The target was the ribosomal silencing factor RsfS from Aeromonadales.

Target sequence: MIINTTNEFDTTAKLQEAAIRSLESSKALDIIAIDVKEHSSITDTMLICTGTSNRHVCAIADRLVDYLAKHGIHGVEVDGTAEGKWVLADLGNVMVHIMQDEARQRYQLENLYRCMAAGIDEQ

Starting minibinder sequence: RRRRRVSRRRLRRAQRRARAELAEAEEEVPPEGRFRALIRAGTRILRRVEAEAEEEGVDEEVIQTLIEGVPAVFLEFLLRLARQQQ

Structure prediction before any mutation:
């Protein structure tokens, strides 16, 4: 299911930049990036952003998939579109959480990923 | 008193279920894919915990207990995996 990254987004930095550009174009709110490369062998960046409704969340996800497909990245898996409260798009080196504000505030994924990084750094 | 006991029992059950599902997700993939598998499974688990609690009509205090306590199991698995890969 992991897409081949031998296209124009062949580094994490390029893929992250492209994903952020798509999210911004779709008017996603409060986009953040958390670097997890030193703590994961495959995924380098977690992106988290906010959509204002189930329709907006799903539109952000759909447009991201379409944008990447135009640039040669196919087979992006998207999960959670049925309800549109919290969608996960798996780009491989980059994973994108697209969440309505209620879900984002409830789960505090930013804190979860930062705690993971801090716990490892204490070693 | 009754609310606290019900909340603790629901939390323990939810945590046991989460541990089993995260462990299964980790076992089903090669080592290099385990982080992604845990993120996918953890996301699905957290969505389900909230949805089931809302459908069951449990009050907000119980929902809050689950939302605060189940992610801790997810973090435990992520930390363990990250340390194993170093």
């Amino acid at each position: 299911m992991i897409i081949n990254t031998t296209n124009e987004f062949d580094t994490t930095a390029k893929l992250q930049e492209a994903a952020i550009r798509s999210l911004e174009s779709s008017k996603a709110l409060d986009i953040i990036a958390i670097d997890v490369k030193e703590h994961s062998s495959i995924t380098d960046t977690m992106l988290i952003c906010t959509g204002t409704s189930n329709r907006h969340v799903c539109a952000i996800a759909d447009r991201l998939v379409d944008y990447l497909a135009k640039h040669g990245i196919h087979g992006v898996e998207v999960d959670g579109t049925a309800e549109g409260k919290w969608v996960l798009a798996d780009l491989g080196n980059v994973m994108v959480h697209i969440m309505q504000d209620e879900a984002r505030q409830r789960y505090q994924l930013e804190n979860l990923y930062r705690c993971m990084a801090a716990g490892i750094d204490e070693q | 008193r009754r609310r606290r006991r019900v909340s603790r029992r629901r939390l323990r059950r939810a945590q046991r279920r989460a541990r089993a599902e995260l462990a299964e997700a980790e076992e089903e993939v090669p080592p290099e894919g385990r982080f992604r598998a845990l993120i996918r499974a953890g996301t699905r688990i957290l969505r389900r915990v909230e949805a089931e609690a809302e459908e069951e009509g449990v009050d907000e205090e119980v929902i809050q207990t689950l939302i605060e306590g189940v992610p801790a199991v997810f973090l435990e698995f992520l930390l363990r995996l990250a340390r194993q890969q170093q």

All structures and all verdicts on binding came from computed predictions of the interface, not from measurement.

The first round changed binder Arg40 to Phe and Gln86 to Glu, and predicted affinity stayed about level, so the starting design remained the parent. In helix 2, Arg40 had formed salt bridges with target Glu77 and Asp90. The phenylalanine instead lay against those residues and target Asp79, Leu88 and Met95, while binder Arg36 and Arg44 made new salt bridges that may have offset the loss. Binder position 86, in a loop, gave up only marginal contacts.

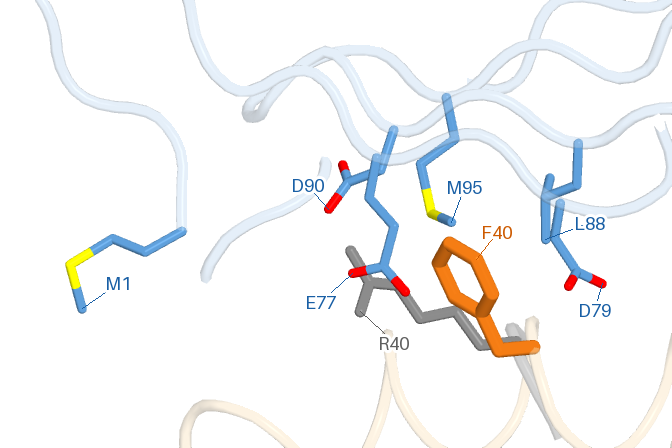
Binder Arg40 to Phe near target Glu77, Leu88 and Asp90, with the old side chain gray, the new one orange and target residues blue. In every panel, a dashed line is a polar contact in that particular model; the text counts only contacts that most of the models share.

With binder Arg36 to Ile and Ala82 to Val, the second round brought a large decrease in predicted affinity. Arg36, in helix 2, had paired with target Asp90 and touched Ile2 and Ile42, while Ala82, in helix 3, had rested against target His39 and Ile120. The variant could not be placed reliably, so the lost charge and crowding by valine were only possible causes.

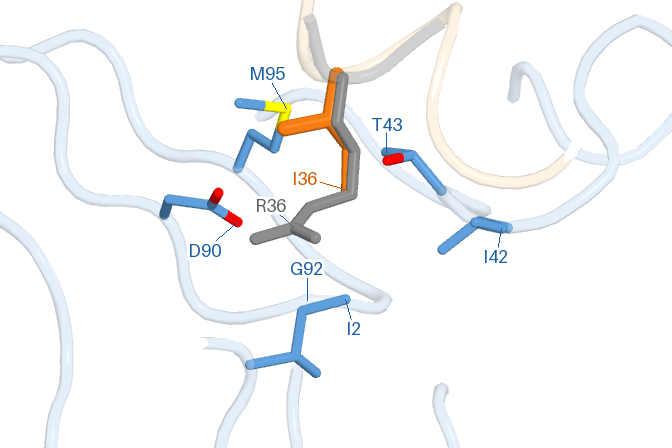
Binder Arg36 to Ile, overlaid on the parent's pose beside target Ile2, Ile42 and Asp90.

Round three combined binder Phe35 to Leu with Phe74 to Pro, and the modelled interface deteriorated severely. Phe35 had sat among target Val36, Ser40, Thr43 and Met116, and Phe74 had met target Leu112. No dependable arrangement emerged for the variant. Proline lacks the backbone hydrogen-bond donor that a helix relies on and may have disrupted helix 3, although its effect was not isolated.

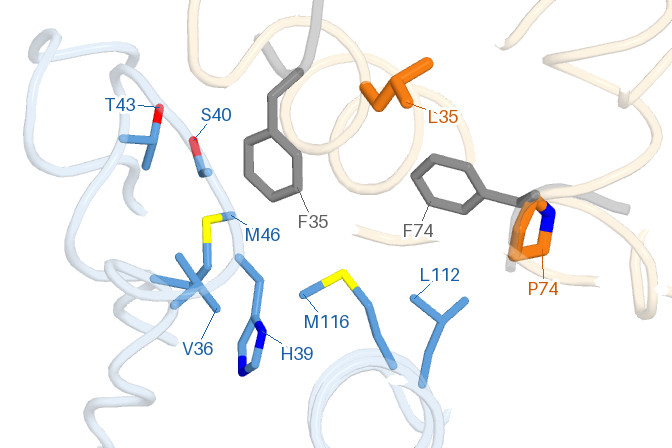
Binder Phe35 to Leu and Phe74 to Pro, superimposed on the parent's pose with target Val36, Leu112 and Met116.

In round four, binder Leu46 to Phe and Arg47 to Tyr sharply decreased predicted affinity. Within helix 2, Phe46 still touched target Trp86 and Tyr107 but lost the backbone hydrogen bond to the latter. Tyr47 kept the arginine's hydrogen bonds to the target backbone at Asp79 and Trp86 and added one at Leu88, yet it could not supply the salt bridge to Asp79. Charge may have mattered more here than added aromatic surface.

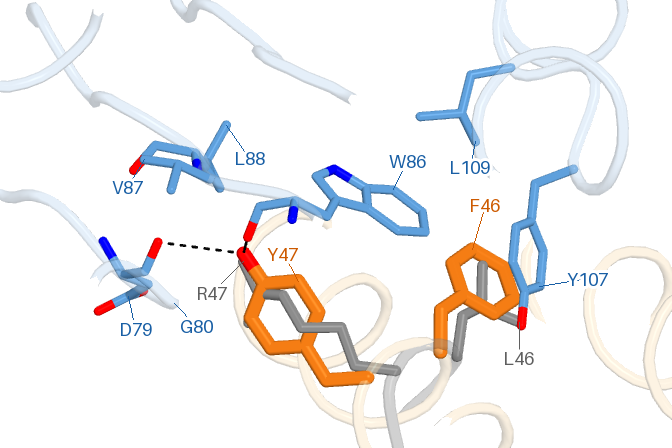
Binder Leu46 to Phe and Arg47 to Tyr beside target Asp79, Trp86, Leu88 and Tyr107.

Binder Ile39 to Ser and Arg47 to Glu followed in round five, where the modelled interface deteriorated greatly. Ile39 had occupied a hydrophobic patch formed by target Leu88, Met95 and Tyr113. The new contacts were uncertain, but a small polar serine would be expected to cover that patch poorly, and glutamate would bring a negative charge toward target Asp79.

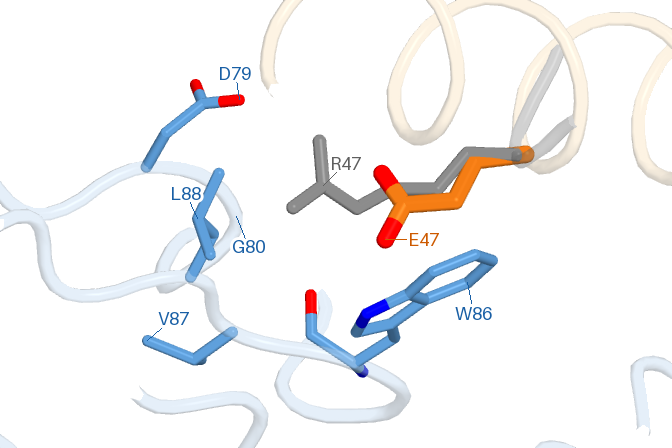
Binder Arg47 to Glu, laid over the parent's pose near target Asp79 and Trp86.

The sixth round introduced binder Thr43 to Glu and Arg83 to Tyr. Predicted affinity decreased steeply, and no trustworthy binding geometry was found. Binder Thr43 had lain against target Trp86 and Leu88, whereas Arg83 had only grazed target Gln123. A carboxylate pressed onto that hydrophobic surface seemed the likelier problem, though the pairing left this unproven.

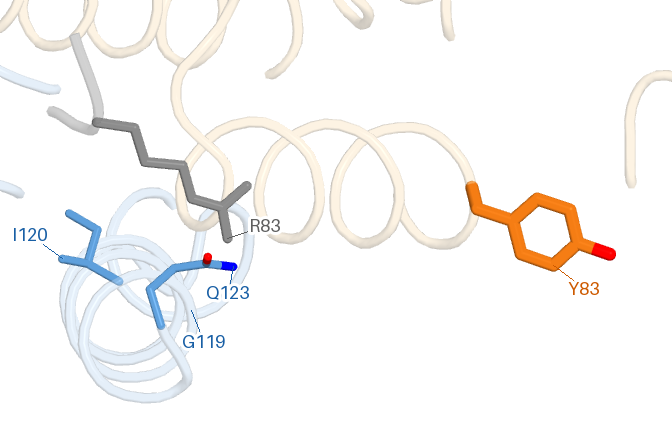
Binder Arg83 to Tyr, overlaid on the parent's pose with target Gly119, Ile120 and Gln123.

When round seven changed binder Glu32 to Leu and Leu46 to Arg, the modelled interface deteriorated badly. The parent had used Glu32 to touch target Ile42 and Leu46 to cover target Trp86 and Tyr107. A long, charged arginine may have fitted poorly at the leucine's site, but the variant's placement was too uncertain to show this.

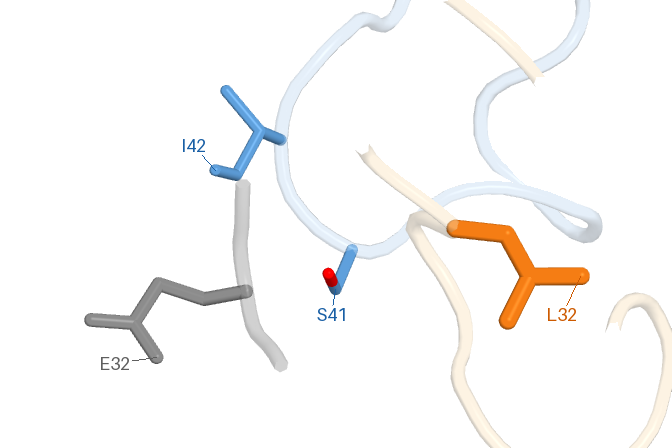
Binder Glu32 to Leu, superimposed on the parent's pose next to target Ser41 and Ile42.

Round eight paired binder Leu46 to Val with Ala82 to Met and produced a large decrease in predicted affinity. Valine still reached target Trp86 and Tyr107, but, as with phenylalanine, the backbone hydrogen bond disappeared. Met82 contacted target Met116 instead of His39 and Ile120, and binder Glu32 and Arg36 both lost touch with target Ile42. These changes suggested a shift in how the helices were seated, which either edit could have caused.

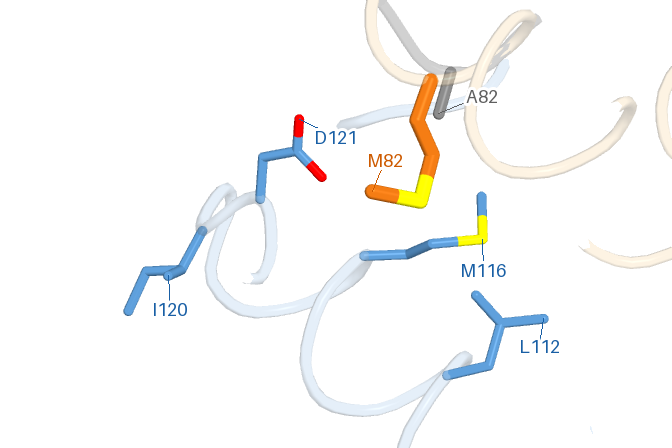
Binder Ala82 to Met near target Met116 and Ile120, with the parent laid onto the variant's pose.

Binder Arg36 to Trp and Leu46 to Ile made up round nine, and the modelled interface again deteriorated sharply. No reliable complex was available to inspect. Tryptophan could not have kept the salt bridge to target Asp90, and isoleucine, which branches closer to the backbone than leucine, may have sat differently against target Trp86 and Tyr107.

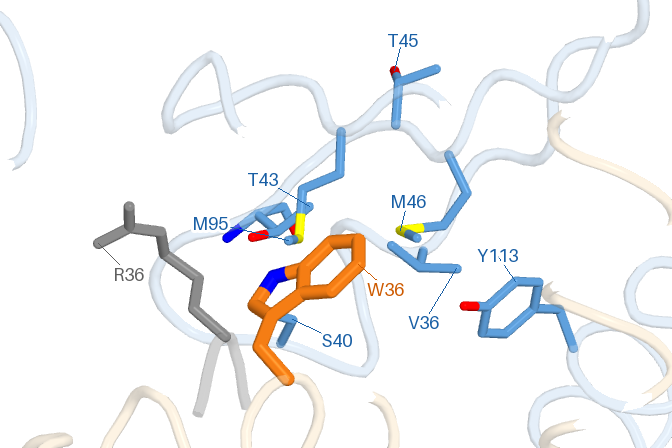
Binder Arg36 to Trp, laid over the parent's pose among target Val36, Met46, Met95 and Tyr113.

In round ten, the binder edits were Phe35 to Tyr and Arg47 to His, and predicted affinity decreased greatly. Of the phenylalanine's target partners, Tyr35 retained only Met116, perhaps because the site did not accommodate its hydroxyl. His47 kept a hydrogen bond to the backbone of target Trp86 and touched Gly80 and Thr81, but no longer engaged Asp79. A new salt bridge from binder Arg40 to that aspartate apparently did not compensate.

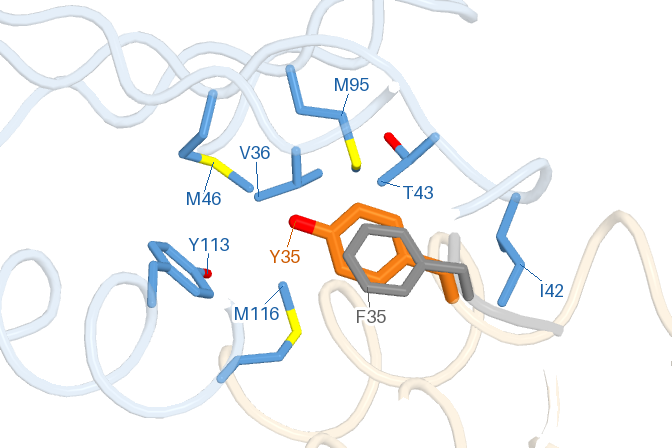
Binder Phe35 to Tyr with target Val36, Thr43, Met46 and Met116.

Round eleven tested binder Arg47 to Met alongside Gln85 to Leu, with a severe deterioration of the modelled interface. Gln85, in helix 3, had only brushed target His39, Ser40 and Ser41. The variant's contacts could not be established, but methionine offers much of arginine's length without its charge, so losing the pairing with target Asp79 was a plausible cause.

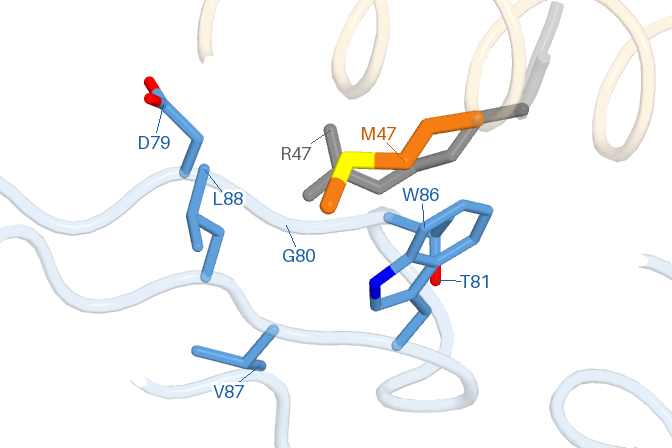
Binder Arg47 to Met beside target Asp79, Gly80 and Trp86.

After binder Arg47 to Ile and Ile67 to Leu in round twelve, predicted affinity decreased to far below the parent's. Ile67 had supported helix 3 against target Arg106 and Tyr107, and without a credible model it was unclear whether leucine could do likewise. Ile47, like every other replacement there, lacked a dependable positive charge for target Asp79. The starting design was still the parent.

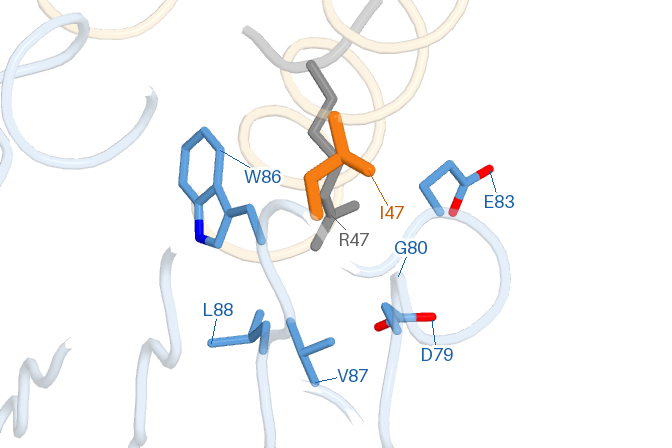
Binder Arg47 to Ile near target Asp79, Trp86 and Leu88.

Round thirteen combined binder Ile39 to Val with Ala82 to Ser, and predicted affinity increased. The smaller valine stayed against target Leu88 and Met95 while giving up Tyr113, which binder Leu78 now reached. Ser82 lost target Ile120 but remained against His39 and added a hydrogen bond to it. Binder Phe35 and Arg36 also gained contacts with target Met46 and Met95, respectively. Closer seating of the helices, the new hydrogen bond or both may have been responsible, and both edits were carried forward.

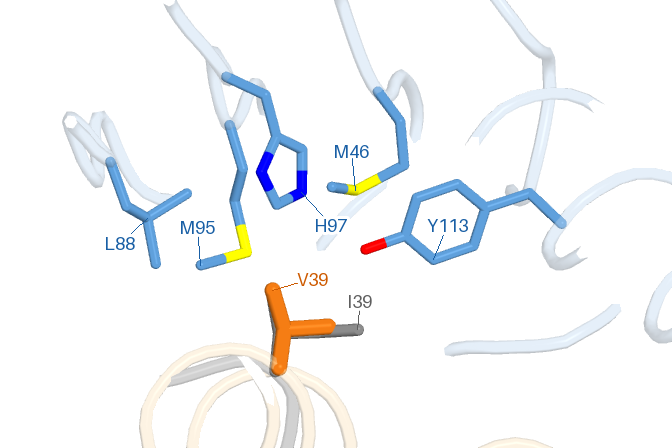
Binder Ile39 to Val among target Met46, Leu88, Met95 and Tyr113.

On this new parent, round fourteen changed binder Phe35 to Leu and Val39 to Ile. The modelled interface deteriorated, and neither edit was kept. Leu35 preserved most of the ring's contacts but lost target Thr43, while Ile39 regained target Tyr113 and added Met46, so wider contact did not guarantee a better prediction. The setback was milder than in round three, which also included Leu35, hinting that proline had done much of the damage there.

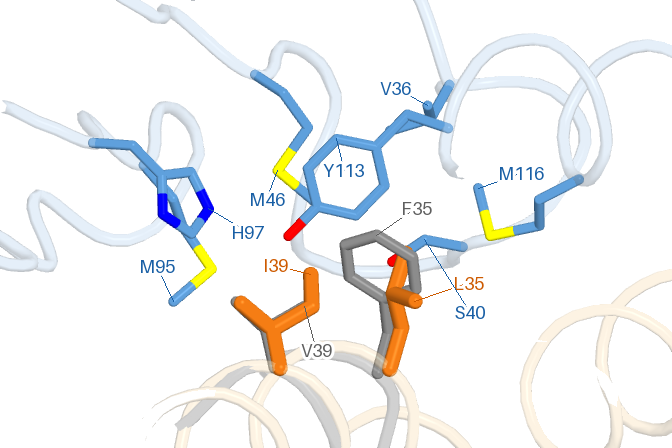
Binder Phe35 to Leu and Val39 to Ile with target Val36, Met46, Met95 and Tyr113.

With binder Gly33 to Leu and Gln84 to Glu in round fifteen, the modelled interface improved. Gly33, in helix 2, had scarcely reached target Ile42, whereas leucine settled against it as binder Arg36 lost that contact. Position 84 had no stable target partner before or after, and the starting design's salt bridge between binder Glu60 and target Arg106 reappeared. Leucine's hydrophobic contact and stronger helical tendency offered the simplest explanation, although Glu84 could have helped indirectly. Both edits entered the parent.

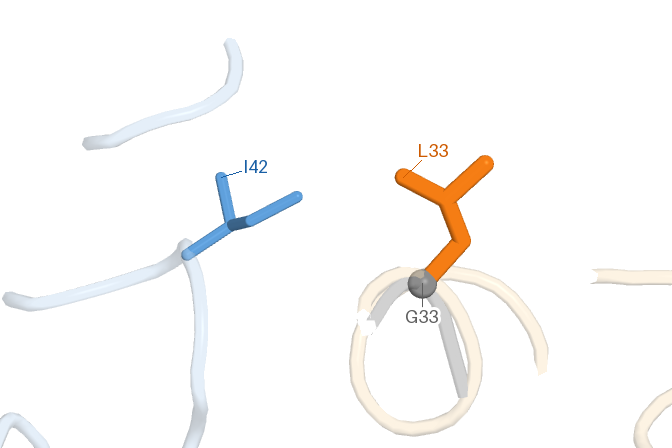
Binder Gly33 to Leu beside target Ile42.

Round sixteen changed binder Glu60 to Lys and Leu75 to Val, both in helix 3, and predicted affinity decreased sharply. The charge reversal removed the salt bridge to target Arg106, leaving Lys60 without a lasting partner. Leu75 had spanned target Leu112, Cys115 and Met116, whereas the shorter valine reached only Leu112. Binder Leu33 and Phe35 also lost target Ile42 and Met46, respectively. Either edit could have contributed, and both were discarded.

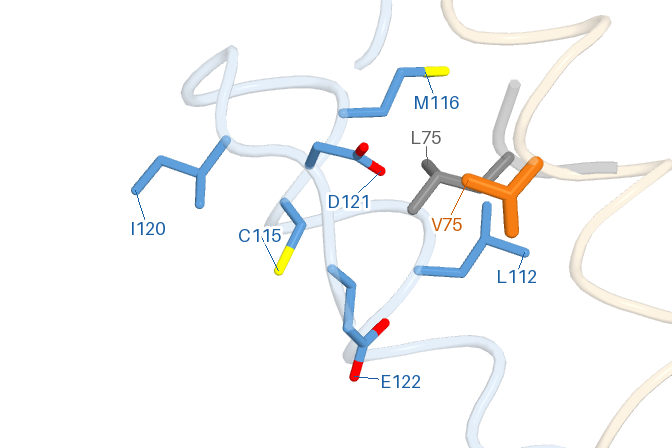
Binder Leu75 to Val near target Leu112, Cys115 and Met116.

The best design overall came from round fifteen and carried Gly33 to Leu, Ile39 to Val, Ala82 to Ser and Gln84 to Glu. Its interface was modelled with confidence, and its predicted affinity was far above that of the starting design.

Final minibinder sequence: RRRRRVSRRRLRRAQRRARAELAEAEEEVPPELRFRALVRAGTRILRRVEAEAEEEGVDEEVIQTLIEGVPAVFLEFLLRLSREQQ

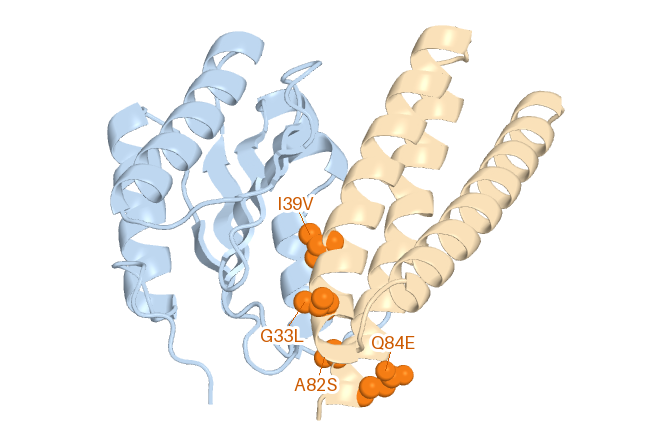
The whole final complex, with the target pale blue, the binder pale orange and side chains that differ from the start as orange spheres.

The predictions favored a binder that covered the hydrophobic surface of RsfS with two helices and matched the charges around it. Because edits always came in pairs, the preference at any single position remained an inference. On helix 2, the favored binder residues were Leu33 against target Ile42, an aromatic Phe35 against target Val36, Met46 and Met116, and a compact Val39 against target Leu88 and Met95. An uncharged Thr43 met target Trp86 and Leu88, and Leu46 met target Trp86 and Tyr107. On helix 3, binder Phe74, Leu75, Leu78 and Leu79 supplied hydrophobic cover around target Leu112 and Met116, while a small, polar Ser82 hydrogen-bonded to target His39.

The predictions also favored keeping two complementary groups of charges. Binder Arg36, Arg40 and Arg47 faced the acidic strand residues Glu77, Asp79 and Asp90 of the target, while binder Glu50, Glu54 and Glu60 gathered around target Arg106. Of those edited, only Arg40 was replaced without a clear cost. The changes to avoid, judging by the variants predicted to bind less well, were removing arginine from binder position 36 or 47, reshaping Phe35 or Leu46, reversing the charge of Glu60, shortening Leu75, adding hydrophobic bulk at position 82, placing polar or charged groups on the hydrophobic patches, and putting proline into an interface helix.